The target was an acyl carrier protein from Streptomyces.

Target sequence: MHTSDRTSEHTSHRASDHTETSTRVLAVLEKRFGDAARTLAPDADLSDALPGFDSLAALEYVTAVEGEFGIEVDFVGDDVRYWFSTLDRTAEYVRECVEDQAA

Starting binder sequence: SRRLARNLARLAELYERLREFVREEFVDVDDEDIDEIARRIFPEAVRKVEELAEDGDEEEDEEEFENLLMDFALEVMAEVRALRRRLRRRR

Every structure and outcome described here is a computed prediction, not a laboratory measurement.

The first mutant combined Asn67→Ser and Leu74→Ile, both in the binder's third helix, and its predicted engagement with the target intensified. Ser67 preserved the asparagine's hydrogen bonding to target Arg81, including the backbone bond, with a shorter side chain. Ile74 packed against that same arginine, whereas leucine had rested on target Phe75 and Val80. Binder Arg88 also gained a salt bridge to target Glu72. Neither substitution could be credited alone, and the pair became the parent.

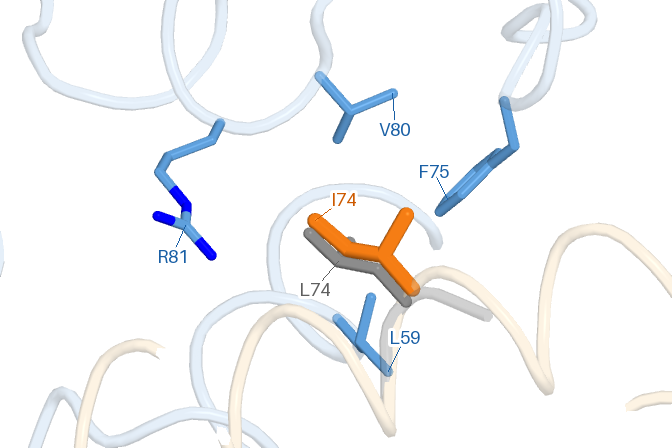
Leu74→Ile beside target Leu59, Phe75, Val80 and Arg81, with the old side chain in gray, the new one in orange and target residues in blue. Each close-up shows one of several predicted models, with close polar atoms joined by dashes; some don't hold up in repeat predictions, and the text doesn't count them.

For Met70→Trp, Asp71→Ser and Arg88→Phe, all in the third helix, the predicted effect on binding was unfavorable. Trp70 packed on target Ser55, Ala58 and Arg81 as methionine had, but lost the backbone hydrogen bond to Ser55. The other substitutions removed charges, and with them the salt bridges from Asp71 to target Arg81 and from Arg88 to target Glu72. Extra packing by binder Ile74 apparently did not compensate, and the parent was kept.

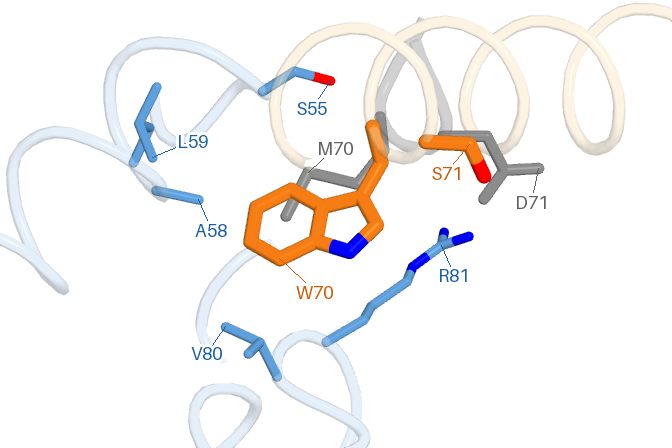
Met70→Trp and Asp71→Ser with target Ser55, Ala58, Leu59, Val80 and Arg81.

Arg81→Asp with Arg88→Asn, farther along the same binder helix, was expected to weaken binding. The binder's own Arg81 had formed a salt bridge with target Glu66, hydrogen-bonded to Thr63 and packed on Phe75. Aspartate, short and negatively charged, only grazed target Val73 and Phe75, while Asn88 gave up the bridge to Glu72. This acidic part of the target seemed to suit long, positive side chains.

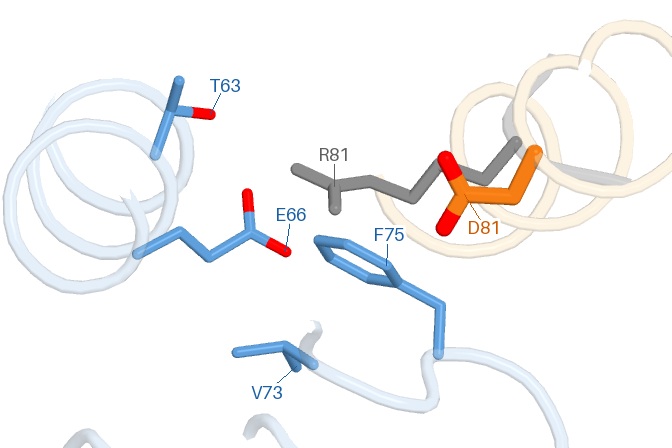
Binder Arg81→Asp with target Thr63, Glu66, Val73 and Phe75.

The computed call on Met70→Ser with Asp71→Tyr was worse than the parent. Ser70 retained the backbone hydrogen bond to target Ser55 but was too small to reproduce methionine's packing. Tyr71 hydrogen-bonded to target Arg81 and lay against it, though without aspartate's complementary charge. Binder Glu25 and Arg88 also lost their contacts with target Thr63 and Glu72, respectively.

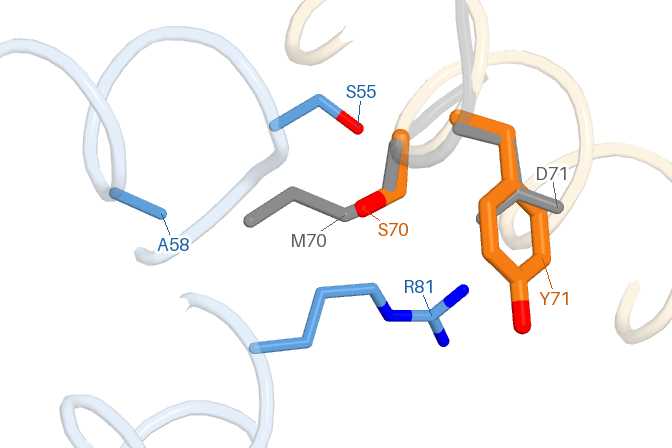
Met70→Ser and Asp71→Tyr with target Ser55, Ala58 and Arg81.

Ala38→Val in the second helix, together with Leu69→Met in the third, was modelled as an affinity-enhancing change. Their own contacts did not explain it: position 38 had no lasting contact with the target before or after, and position 69 still only brushed target Ser55. Elsewhere, binder Phe21 gained packing on target Leu59, while the bridge from binder Arg88 to target Glu72 disappeared. A subtle adjustment of the helices was one possible cause. This mutant became the parent.

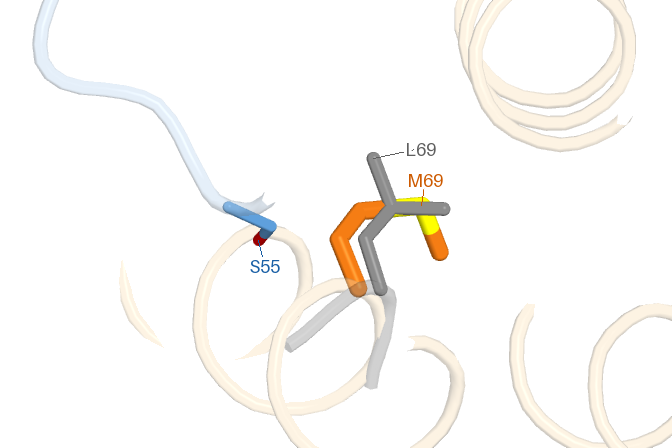
Leu69→Met beside target Ser55.

With Phe21→Trp and Glu25→Gln in the first helix and Pro43→Ala in the second, predicted engagement grew stronger. Trp21 covered the same target residues as phenylalanine, Leu56, Leu59 and Glu60, with a larger aromatic surface, and binder Leu14 packed on target Ser55. Gln25 kept only a trace of glutamate's contact with target Thr63. Position 43 lay away from the target, though replacing proline may have steadied its helix. All three substitutions were carried into the new parent.

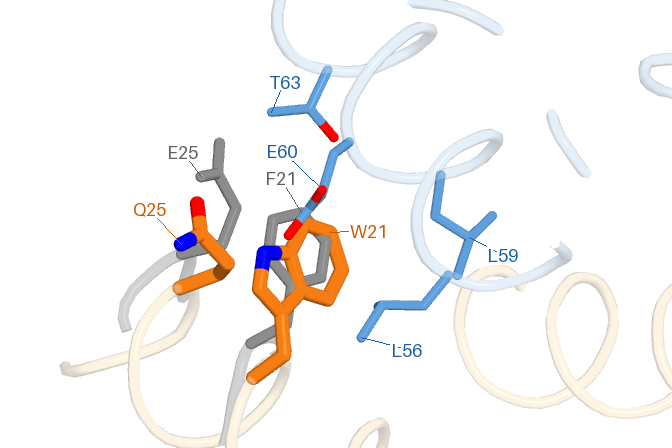
Phe21→Trp and Glu25→Gln with target Leu56, Leu59, Glu60 and Thr63.

The computed effect of Glu13→Asp, in the first helix, with the reversion Ile74→Leu was essentially null. Neither acid at position 13 held a contact with the target. Leu74 packed on target Phe75 and Val80, which isoleucine had only skimmed in this parent, yet the closer contact brought no evident benefit. Position 74 seemed to accept either side chain, hinting that Ser67 had mattered more in the first mutant. The parent stayed unchanged.

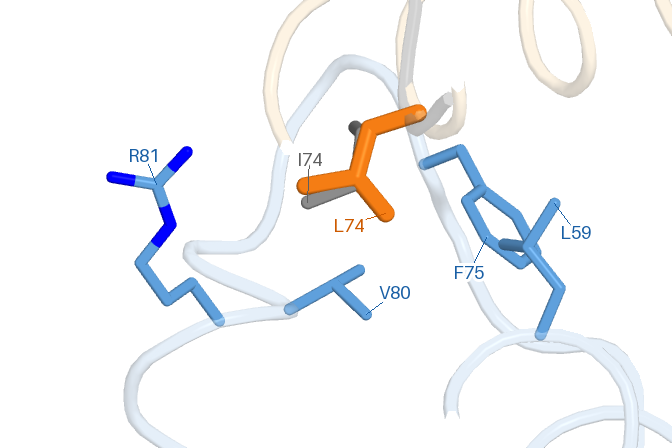
Ile74→Leu with target Leu59, Phe75, Val80 and Arg81.

Trp21→Phe with Phe42→Tyr was expected to reduce binding. Phe21 still packed on target Leu56, Leu59 and Glu60 and even reached Thr63, so the contacts gave no clear explanation. Tryptophan's broader ring may have covered the leucines better. Alternatively, the hydroxyl added at position 42, in the second helix and clear of the target, may have disturbed the binder's own packing.

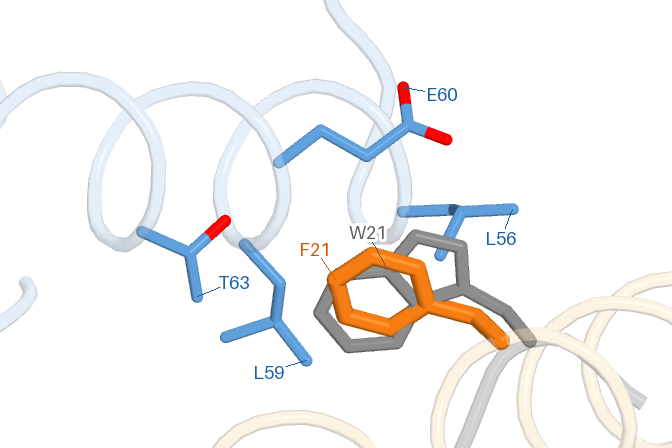
Trp21→Phe with target Leu56, Leu59, Glu60 and Thr63.

For Leu18→Ile, Trp21→Phe and Asp71→Glu, the prediction was worse binding. In the first helix, Leu18 had lightly touched target Leu56 and Leu59; isoleucine reached only Leu56, while Phe21 kept tryptophan's partners. Glu71 preserved the negative charge but lost the salt bridge to target Arg81, and binder Ser67 lost its backbone hydrogen bond to that residue. Side-chain length therefore appeared to matter at position 71, although the other substitutions could have contributed.

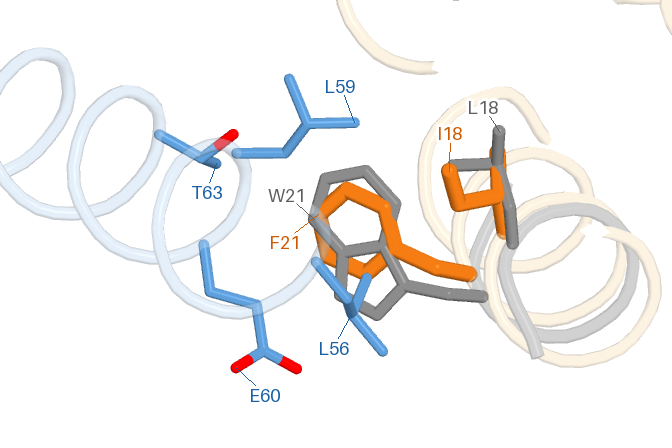
Trp21→Phe and Leu18→Ile with target Leu56, Leu59, Glu60 and Thr63.

In the modelled complex, the third-helix combination of Ser67→Asn, Met77→Glu and Arg81→Asn was a strongly affinity-reducing change. Glu77 still lay against target Leu59 and Phe75, but put a charge on this hydrophobic surface, close to the like charge of target Glu66. Binder Asn81 lost arginine's salt bridge to Glu66, its hydrogen bond to the Val73 backbone and its packing on Phe75. Asn67 no longer hydrogen-bonded to target Arg81. Exchanging attraction for repulsion near Glu66 plausibly accounted for much of the large drop.

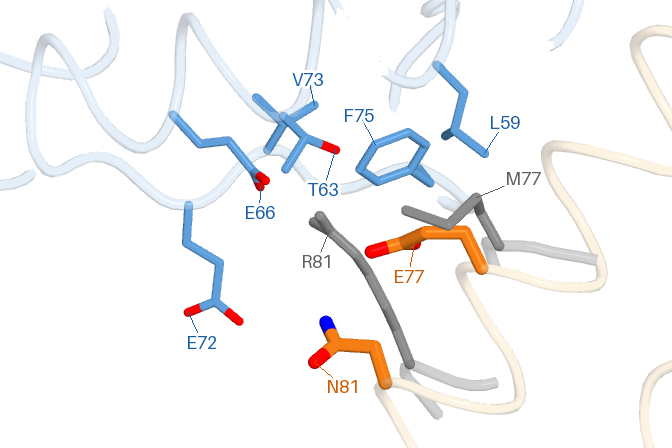
Binder Met77→Glu and Arg81→Asn with target Leu59, Thr63, Glu66, Glu72, Val73 and Phe75.

With Leu18→Val and Ala78→Thr, predicted engagement faded. Valine, like isoleucine before it, lost the light touch on target Leu59. Thr78, in the third helix, packed on target Phe75 just as alanine had, and binder Ala73 gained contact with target Ser55. These small shifts explained little. Both new residues branch next to the backbone, which helices tend to disfavor, so the cost may have arisen within the binder.

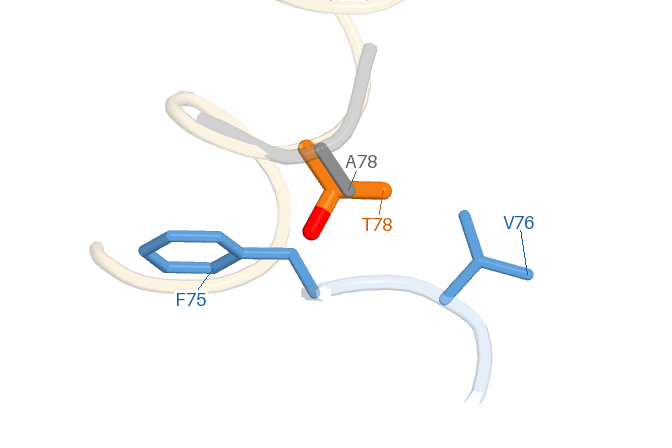
Ala78→Thr with target Phe75 and Val76.

Ser67→Asn with Ala73→Leu had an unfavorable predicted effect on binding. Ala73, in the third helix, had packed on target Leu59, and leucine extended that contact to Ser55. However, binder Leu14 lost its hold on Ser55, and Met70 lost both its backbone hydrogen bond there and its packing on target Ala58. Asn67 retained only the backbone bond to target Arg81. The bulkier leucine may have crowded its neighbors away from the target.

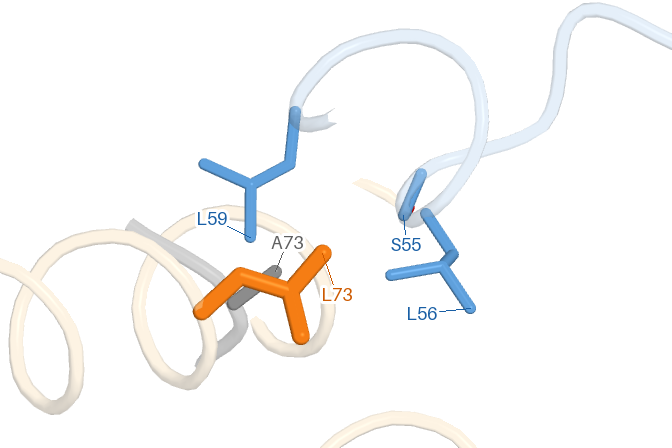
Ala73→Leu with target Ser55, Leu56 and Leu59.

Leu14→Ala with Ala73→Ser was expected to loosen binding. Shortening Leu14, in the first helix, removed its packing on target Ser55. Ser73 packed on Ser55 and Leu59 and added a hydrogen bond to the former, but the backbone bonds from binder Ser67 to target Arg81 and from Met70 to Ser55 were lost. The new polar contact apparently did not repay the disruption around it.

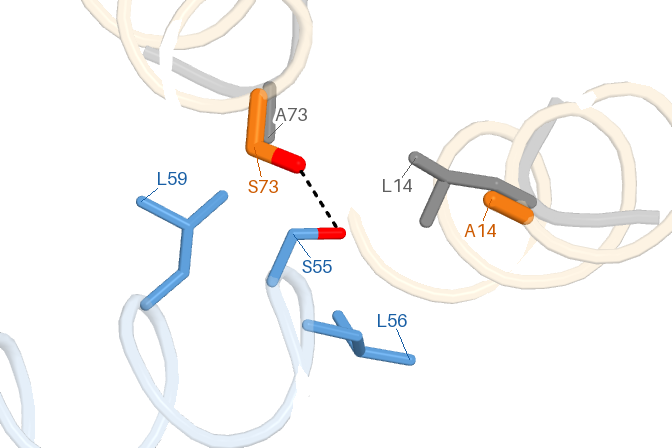
Ala73→Ser and Leu14→Ala with target Ser55, Leu56 and Leu59.

The computed verdict on Gln25→Ala with Ala78→Trp was far worse. Ala25 gave up only a faint contact with target Thr63. Trp78 packed on target Val76 and no longer on Phe75, where alanine had fitted. The large ring probably could not be accommodated against this target loop, though the accompanying substitution prevented a firm attribution.

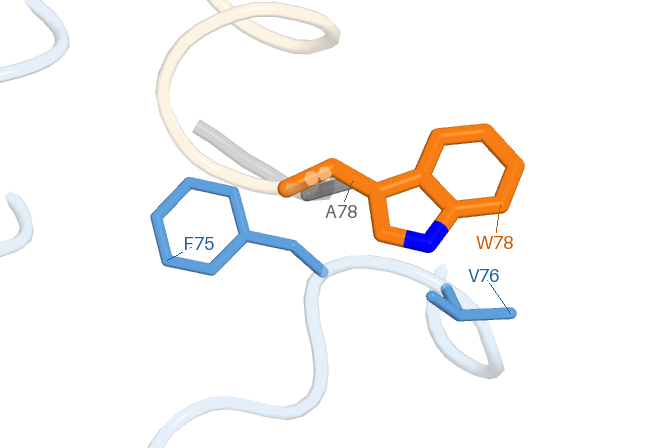
Ala78→Trp with target Phe75 and Val76.

Ala73→Leu with binder Arg81→Tyr was predicted to be an affinity-reducing change. Tyr81 hydrogen-bonded to target Glu66 and packed on Glu66, Glu72 and Phe75, but lacked arginine's salt bridge and its bond to the Val73 backbone. Leu73 again reached target Ser55, and again binder Leu14 lost its packing there and Met70 its backbone hydrogen bond, supporting the idea of crowding. Binder Trp21 also lost contact with target Leu56.

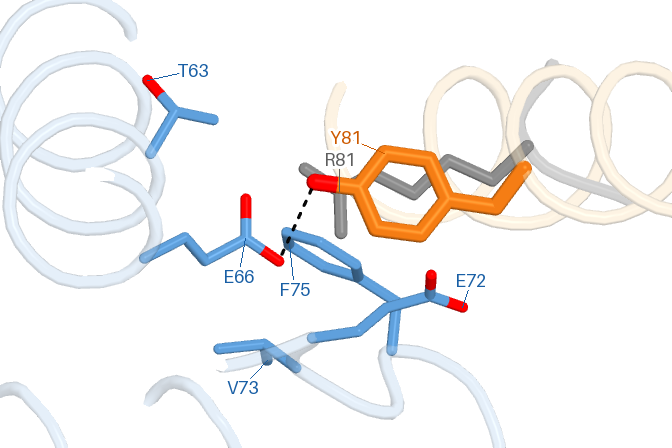
Binder Arg81→Tyr with target Thr63, Glu66, Glu72, Val73 and Phe75.

With Leu18→Phe and binder Arg81→His, predicted engagement fell sharply. Histidine, shorter than arginine and mostly uncharged at neutral pH, kept the packing on target Phe75 but lost the bonds to Glu66 and Val73. Phe18 packed more fully than leucine on target Leu56 and Leu59. Yet binder Arg17 lost its salt bridge to target Asp54, and Leu14's packing and Met70's backbone bond at Ser55 disappeared. The interface seemed to have loosened at both ends.

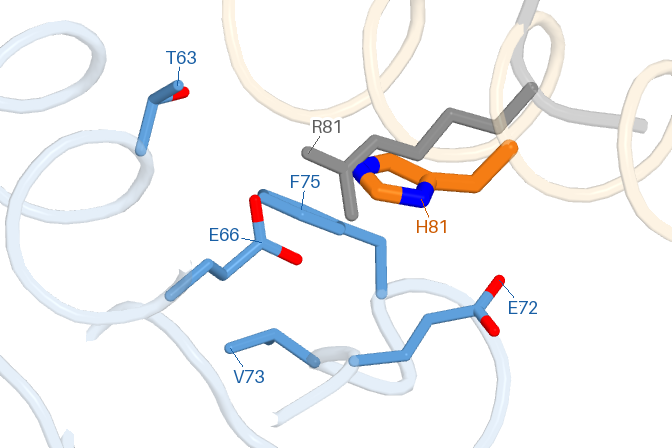
Binder Arg81→His with target Thr63, Glu66, Glu72, Val73 and Phe75.

The best design overall was the parent established by the sixth mutant, carrying Phe21→Trp, Glu25→Gln, Ala38→Val, Pro43→Ala, Asn67→Ser, Leu69→Met and Leu74→Ile. It was predicted to bind far better than the starting design, with a confidently modelled interface.

Final binder sequence: SRRLARNLARLAELYERLREWVREQFVDVDDEDIDEIVRRIFAEAVRKVEELAEDGDEEEDEEEFESLMMDFAIEVMAEVRALRRRLRRRR

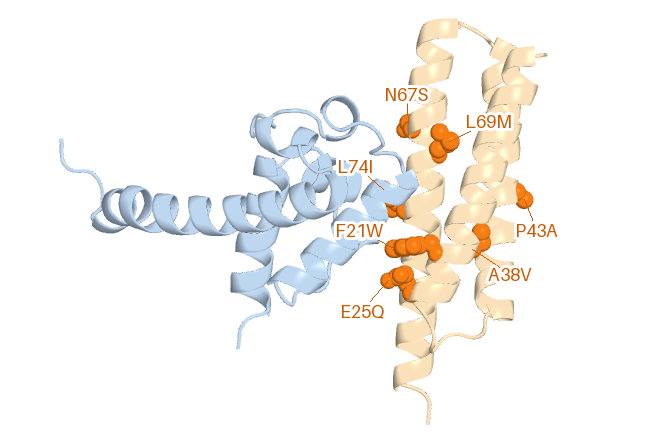
The whole final complex, with the target in pale blue, the binder in pale orange and side chains that differ from the start as orange spheres.

For this target, the predictions favored a hydrophobic center bordered by matched charges, presented by the binder's first and third helices. At the center, they favored a large aromatic, Trp21, over target Leu56 and Leu59, a flexible Met70 against Ser55, Ala58 and Arg81, and an uncharged Met77 on Leu59 and Phe75. Leu14 added packing on Ser55, alanine suited positions 73 and 78, and position 74 tolerated leucine or isoleucine.

At the border, they favored binder Arg17 opposite target Asp54, Ser67 and the short acid Asp71 beside target Arg81, and binder Arg81 reaching target Glu66, the Val73 backbone and Phe75. Every mutant that replaced binder Arg81 or Asp71 fared worse, whereas the bridge from Arg88 proved dispensable. Because substitutions always came in groups, these preferences remained inferences. The predictions argued against negative charge near target Glu66, bulk at binder positions 73 and 78, replacing Leu18, and gaining a new contact at the expense of the established ones around target Ser55 and Arg81.